Fitting a nanobody to a Helicobacter DUF493 protein

The DUF493 domain-containing protein from Helicobacter posed a problem of mixed chemistry. Its site spread across strands, a helix and loops, with hydrophobic side chains lying beside polar and charged ones. A nanobody had to cover the former without depriving the latter of partners. All structures here were computed, and the effect of each change was inferred from a model of the interface, not measured.

The target sequence was: MQEIEGKPQIDYPTQWEYRIIGKDKKELEEIVKGIFPSSYTLKDGNTSHGGKFVSIVVSTEVASEEERNELFAKLKNHPHISMVL

The starting nanobody was: EVQLVESGGGVVQPGGSLRLSCAASGSVSSDNTRAWYRQAPGKQRELVALIDSVGITFSADSVKGRFTISRVNAKDTVYLQMNSLRPEDTALYYCYMVQELGLKVSHYWGQGTLVTVSS

Folding the sequences together gives this model.
Amino acid sequence: MQEIEGKPQIDYPTQWEYRIIGKDKKELEEIVKGIFPSSYTLKDGNTSHGGKFVSIVVSTEVASEEERNELFAKLKNHPHISMVL
Amino acid sequence: EVQLVESGGGVVQPGGSLRLSCAASGSVSSDNTRAWYRQAPGKQRELVALIDSVGITFSADSVKGRFTISRVNAKDTVYLQMNSLRPEDTALYYCYMVQELGLKVSHYWGQGTLVTVSS
Repeated sequence: MQEIEGKPQIDYPTQWEYRIIGKDKKELEEIVKGIFPSSYTLKDGNTSHGGKFVSIVVSTEVASEEERNELFAKLKNHPHISMVL
Repeated sequence: EVQLVESGGGVVQPGGSLRLSCAASGSVSSDNTRAWYRQAPGKQRELVALIDSVGITFSADSVKGRFTISRVNAKDTVYLQMNSLRPEDTALYYCYMVQELGLKVSHYWGQGTLVTVSS
């Protein structure tokens, strides 16, 4: 059972993952490079084929809840990111 | 706080159909993205379909044309219509929500509903 948001205590810094959906993997990687200020890792999302729709998973250390939420917002507001989870 | 409850799983023959439901309750904001994931035994959890707050959808290539995600915001409920089911669709299906409320981003998972496609 997934815990209801807001009640698990998260100790920062912590690793966090974002799933990002878009049309072009290289473009998504460039967007991530521009948004994430520190080191991060990338994985294929395993949800699309052939480059028509792609998913990547970005993992990075976040120093605070504020940083975690800021990164989500930057990703979600980017015009070439279709969805972020 | 939000709680997600899936329903609609079951056993069906190949070629059959099922409709999964995921009801959200609690402090649901209008700015949320909903998704269905699935995990077959011995496999990694994979994204199946998602729908954003304005109704734009995406689905995995493996289910494109067979599965349709939809939402009824008045009920805070998302659905997954699964048609032309195959044995490889057998999995535990989880609903998922990410929502924004002000500057807060919150992530929720349901407990899963089992879909078995067998002859």

Numbering runs sequentially along each chain, not by an antibody scheme. All changes were in the binder, and each mutant was built on and compared with the current lead, initially the starting nanobody.

The first mutant carried D to N at position 52, in CDR2, where the aspartate rested against target M83. The target was predicted to find it a looser partner. No reliable pose emerged, and the contacts did not explain why losing the charge mattered in this background.

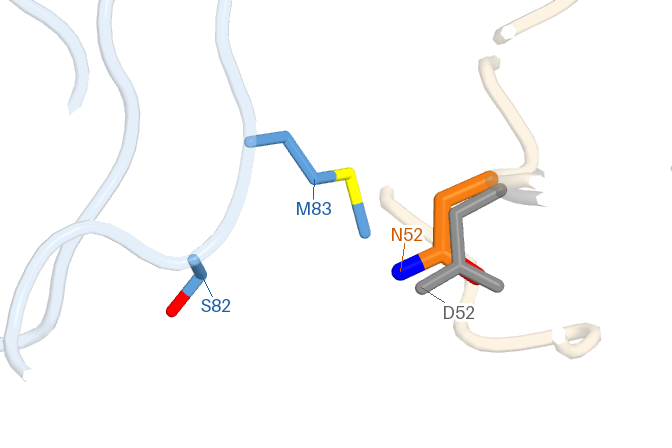
D to N at position 52 near target S82 and M83, with the old side chain gray, the new one orange and target residues blue. Each close-up shows one of several predicted models, with close polar atoms joined by dashes; some don't hold up in repeat predictions, and the text doesn't count them.

The next mutant combined K to H at position 104, V to E at position 105 and Y to D at position 108, all in CDR3. K104 grazed target E65 and N69, and Y108 had no steady partner. V105 lay against target N69 and F72, its backbone hydrogen-bonding to R68 and N69. Modelled binding was severely compromised, with no dependable pose. Burying a carboxylate beside F72 may have been costly.

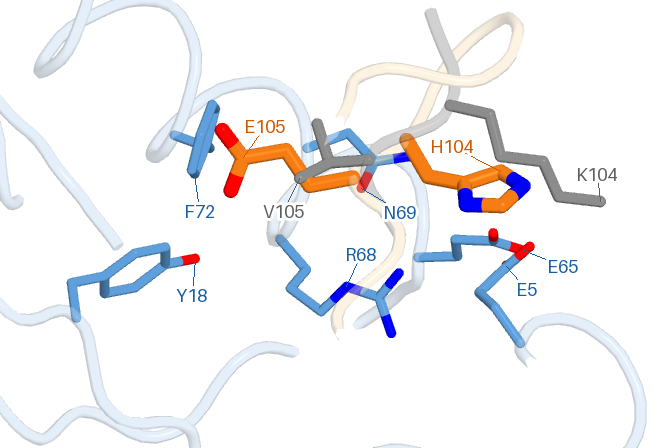
V to E at position 105 and K to H at position 104, overlaid on the earlier pose near target E65, R68, N69 and F72.

F to N at position 58 was paired with H to Q at position 107. F58 covered target I21, F53 and M83, while H107 met target W16. The predicted result was a large loss of binding, and the complex could not be placed with confidence. Giving up both rings for amides perhaps left too little nonpolar contact in this version of the interface.

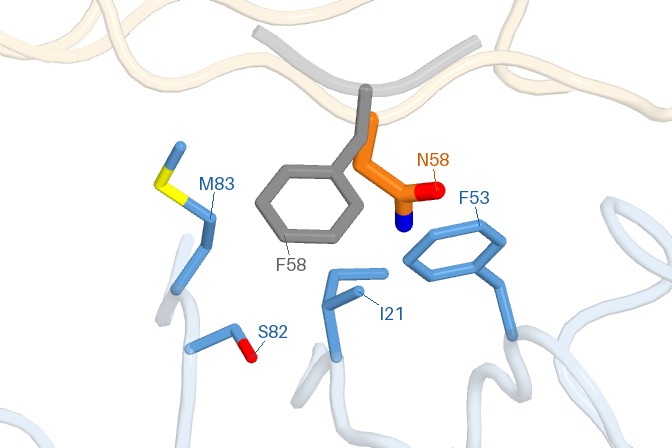
F to N at position 58, overlaid on the earlier pose near target I21, F53 and M83.

Y to I at position 96 came with V to M at position 105. Y96 leaned on target L85, and V105 on target N69 and F72. Predicted binding placed this mutant below the current lead, without a trustworthy pose. Both replacements were hydrophobic, suggesting that shape mattered at one or both positions.

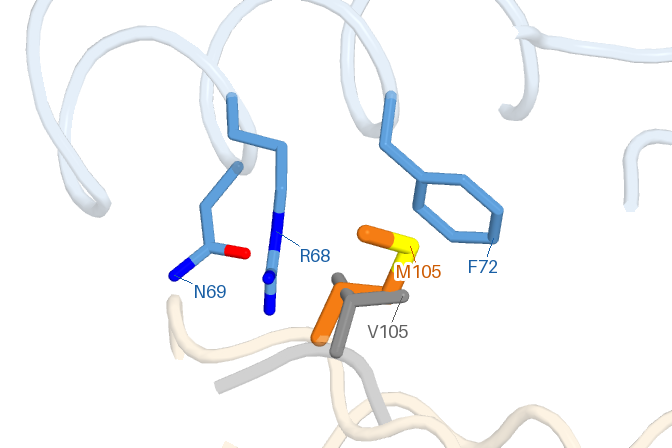
V to M at position 105 near target R68, N69 and F72.

Another mutant joined D to E at position 31, Y to S at position 96 and Y to L at position 108. D31, in CDR1, formed a salt bridge with target K76, Y96 touched target L85, and Y108 had no regular contact. The combination was computed to be strongly affinity-reducing, and its pose was uncertain. Serine may have left L85 poorly covered, though the other changes could have contributed.

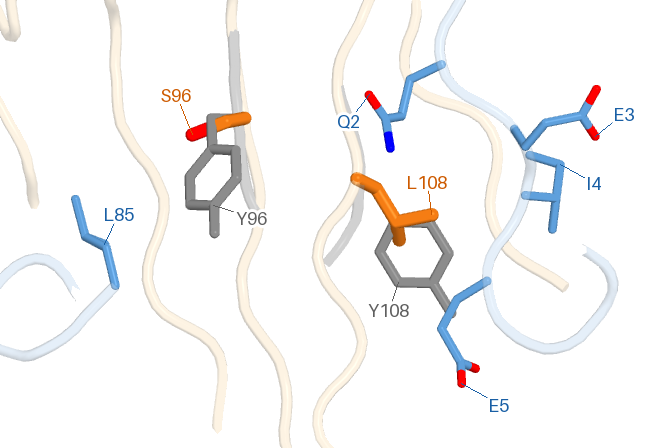
Y to L at position 108 and Y to S at position 96, overlaid on the earlier pose with target E3, I4, E5 and L85.

I to Y at position 56 and V to L at position 105 enlarged the side chains facing target M83 and target N69 and F72, respectively. Afterwards the predicted affinity was much lower. The model settled on no pose, so crowding at either place was only a plausible explanation.

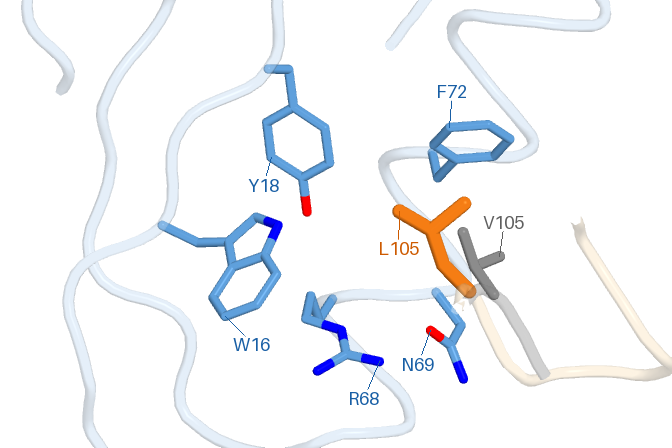
V to L at position 105, overlaid on the earlier pose near target R68, N69 and F72.

L to I at position 103 altered a CDR3 residue whose backbone hydrogen-bonded to target N69. The target was expected to find this mutant a tighter partner, and it became the current lead. I103 merely brushed N69, so direct contacts did not explain the gain. Branching nearer the backbone may have favored a useful loop shape.

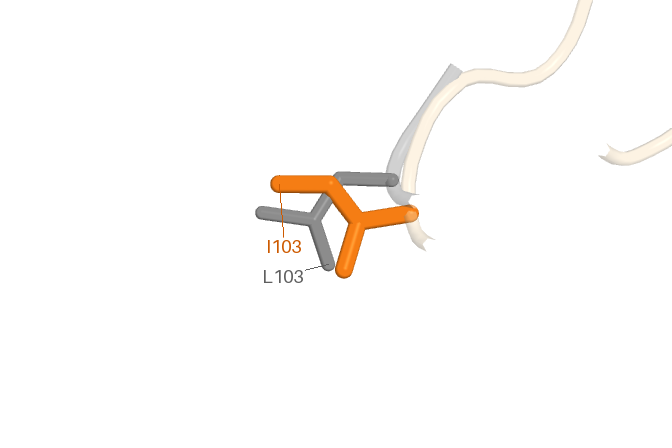
L to I at position 103, with no target residue near enough to be drawn.

I to T at position 56, Y to F at position 96, E to A at position 100 and H to L at position 107 were made together. I56, Y96 and H107 touched target M83, L85 and W16, respectively. E100 lay against target F72 and K76, forming a salt bridge with the lysine. Predicted binding was badly compromised. With no credible pose, the loss could not be traced to any one change.

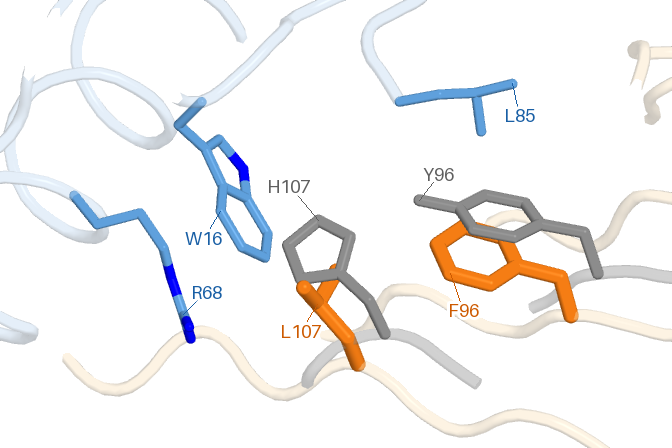
H to L at position 107 and Y to F at position 96 with target W16, R68 and L85.

The following mutant took I to G at position 56, E to V at position 100 and S to D at position 106. I56 contacted target M83, E100 contacted target F72 and K76, and S106 had no steady partner. The computed result was an improvement in binding, and this became the current lead. G56 hardly reached M83, while V100 retained contact with F72 and K76 without the salt bridge. D106 formed its own salt bridge with target K7, despite sitting near the like charge of target E65. That pairing may have outweighed the losses, which included the V105 backbone hydrogen bond to target N69.

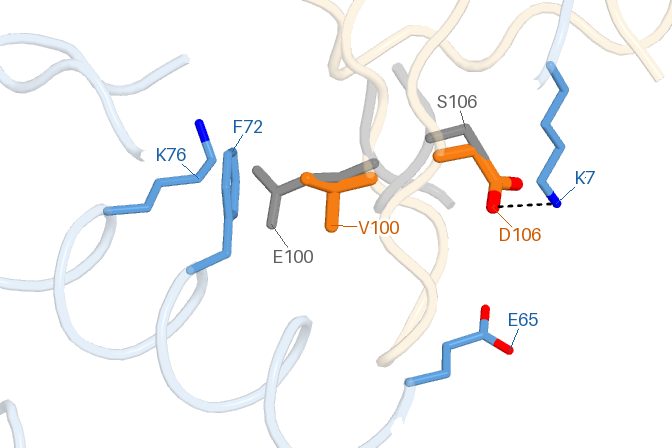
E to V at position 100 and S to D at position 106 with target K7, E65, F72 and K76.

V to K at position 54 and T to I at position 57 were both in CDR2. V54 had no lasting target contact, and T57 skimmed target M83. Modelled binding put the mutant above the current lead, which it replaced. K54 remained unengaged, and I57 only lightly touched target H49 and M83, leaving the gain largely unexplained.

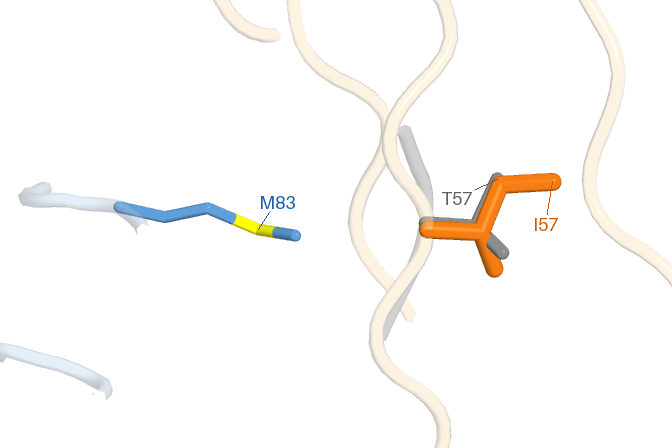
T to I at position 57 beside target M83.

F to N at position 58 was then combined with Y to F at position 96. F58 by now lay across target I21, N46, T47, S48 and F53, and Y96 still met target L85. The pair was predicted to be affinity-reducing. N58 hydrogen-bonded to target T47 and F96 stayed on L85, but binder Y37, A60 and D61 lost their packing on target L85, N46 and S48. The new bond apparently did not make up for the thinner packing or the missing tyrosine hydroxyl.

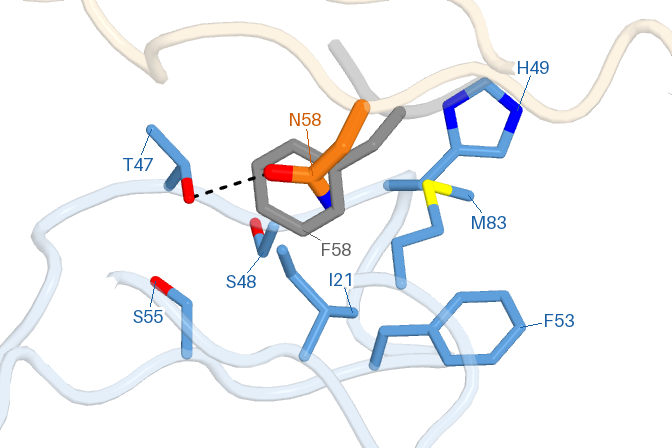
F to N at position 58 among target I21, T47, S48 and F53.

S to A at position 59, Y to A at position 96, V to M at position 105 and D to V at position 106 arrived together. The S59 backbone bonded to target S48, and Y96, V105 and D106 engaged target L85, the helix around F72, and K7, respectively. Predicted affinity was far lower, with no convincing pose. Removing both the K7 salt bridge and a ring beside L85 probably contributed.

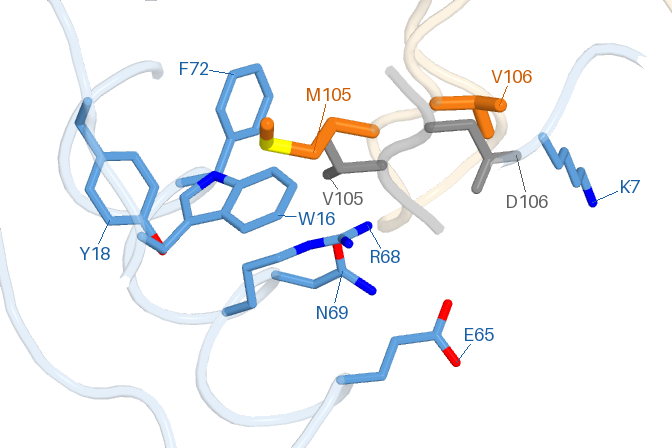
V to M at position 105 and D to V at position 106 with target K7, E65, N69 and F72.

R to M at position 34 replaced a CDR1 residue with no steady target contact. The target was predicted to find it an essentially unchanged partner, and the current lead was kept. Methionine made no lasting contact either, suggesting that this side chain lay outside the interface.

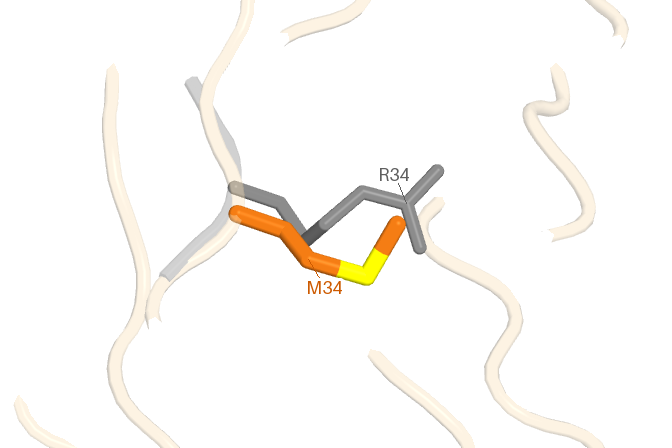
R to M at position 34, with no target residue close enough to appear.

The next set comprised I to H at position 57, F to T at position 58, V to S at position 98 and H to I at position 107. I57 grazed target H49 and M83, and F58 covered target I21 and its neighbors. V98 touched target F72 and L85, and H107 target W16 and F72. Binding was expected to be compromised. H57 remained peripheral, T58 bonded to the target S48 backbone, and I107 packed against target P8 and W16. S98 lost F72 and scarcely reached L85, a possible source of the decline.

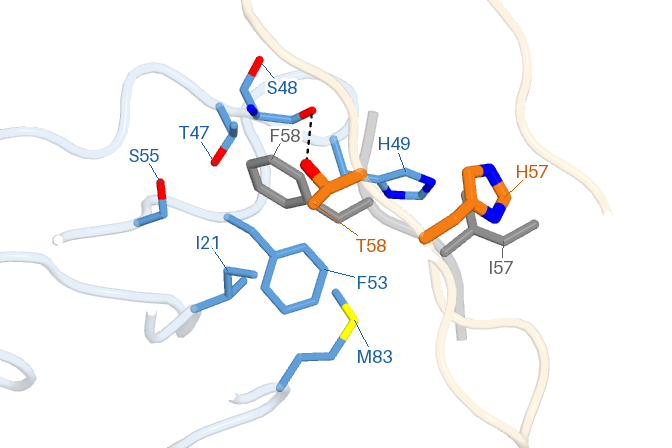
F to T at position 58 and I to H at position 57 near target I21, S48, H49 and M83.

D to Y at position 52 accompanied S to T at position 59. D52 now just brushed target S82 and M83, and the S59 backbone bonded to target S48. The modelled result was a large loss of binding. Yet Y52 packed on M83 and hydrogen-bonded to target K76, T59 preserved the backbone bond, and polar contacts appeared elsewhere. The contacts did not account for the outcome.

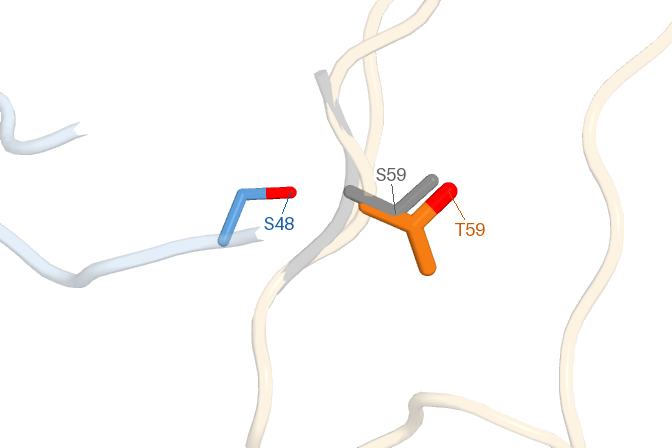
S to T at position 59 beside target S48.

D to N at position 52, F to N at position 58, Q to N at position 99 and H to I at position 107 formed another mutant. D52 skimmed target S82 and M83, F58 spanned target I21, F53 and N46 to S48, Q99 had no steady partner, and H107 met target W16 and F72. Predicted binding placed it above the current lead, and all these changes were carried forward. N52 settled against M83, N99 stayed unengaged, and I107 packed against target P8 and W16. N58 held on to I21 while hydrogen-bonding to T47 and the S48 backbone, and binder A35 and L47 gained packing on target L85. N52, N58 and I107 had each appeared in mutants that fared worse, so their value apparently depended on the surrounding sequence.

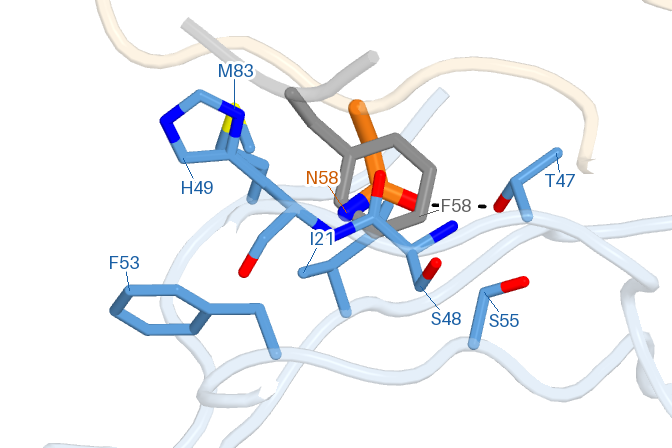
F to N at position 58 with target I21, T47, S48 and F53.

I to R at position 57 was paired with Y to K at position 108. I57 now rested on target H49, and Y108 on target G6 and K7. The pair was computed to be strongly affinity-reducing. R57 left H49 and barely met target M83, K108 retained only G6, and binder L47 and L50 lost their packing on target L85. A positive charge near K7 may have added repulsion to these losses.

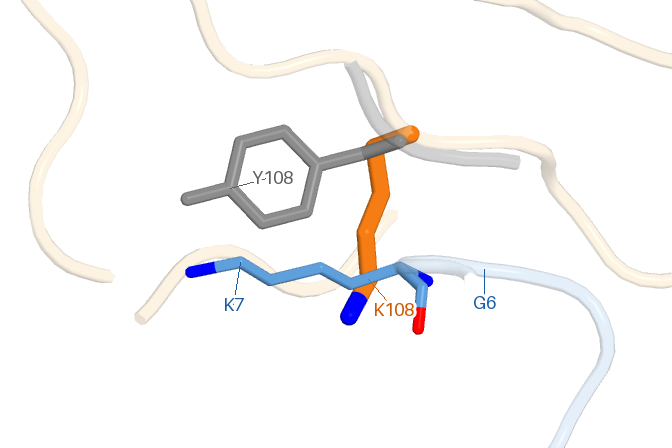
Y to K at position 108 beside target G6 and K7.

I to V at position 107 and Y to W at position 108 changed the residues lying on target P8 and W16 and on target G6 and K7, respectively. Predicted affinity was about the same, and the current lead stayed. V107 and W108 kept those partners, presumably because their branched and aromatic characters were conserved.

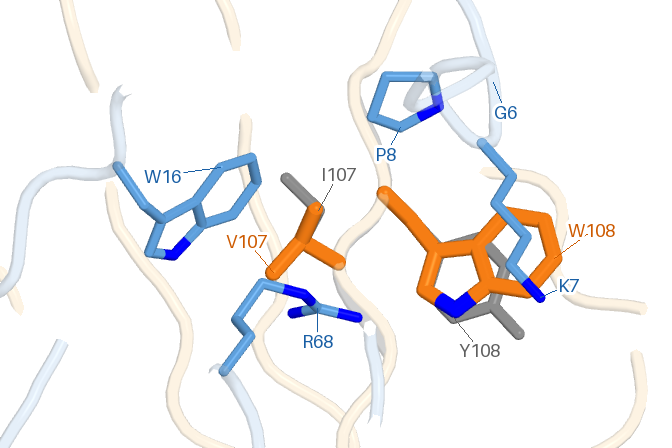
I to V at position 107 and Y to W at position 108 with target G6, K7, P8 and W16.

The best design was the lead that acquired N52, N58, N99 and I107, on top of I103, G56, V100, D106, K54 and I57. Its interface was confidently modelled, and its predicted binding was far better than at the start.

Its sequence was: EVQLVESGGGVVQPGGSLRLSCAASGSVSSDNTRAWYRQAPGKQRELVALINSKGGINSADSVKGRFTISRVNAKDTVYLQMNSLRPEDTALYYCYMVNVLGIKVDIYWGQGTLVTVSS

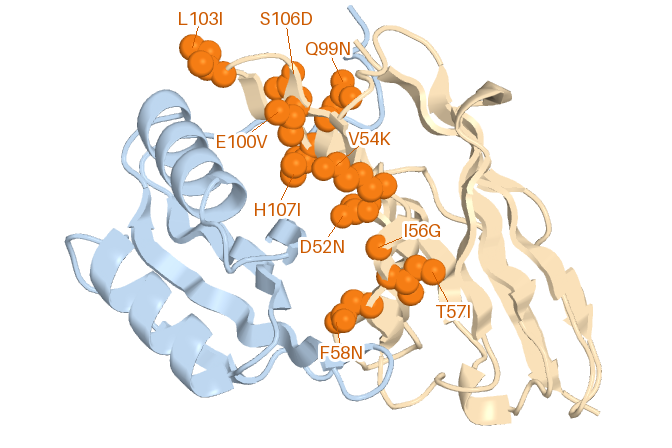
The final complex, with the target pale blue, the binder pale orange and side chains that differ from the start as orange spheres.

The predictions favored a nonpolar center with polar contacts around it. Target L85 was enclosed by binder T33, A35, Y37, L47, L50, Y96 and V98, and target F72 was covered by valines at binder positions 98, 100 and 105. Every mutant that replaced Y96 or V105 fared worse, though always with other changes present. On one flank, binder N58, S59, D61 and K64 hydrogen-bonded to the target strand edge from N46 to S48, with asparagine at position 58 favored in only one combination. On the other, the predictions favored an acid at position 106 for target K7, a branched hydrophobic residue at 107 for target P8 and W16, and an aromatic ring at 108 over target G6 and K7. Binder D31 paired with target K76. The modelled losses argued against enlarging or charging position 105, trimming the side chains around target L85, placing a bulky ring at 52 or 56, and introducing positive charges at 57 and 108 together.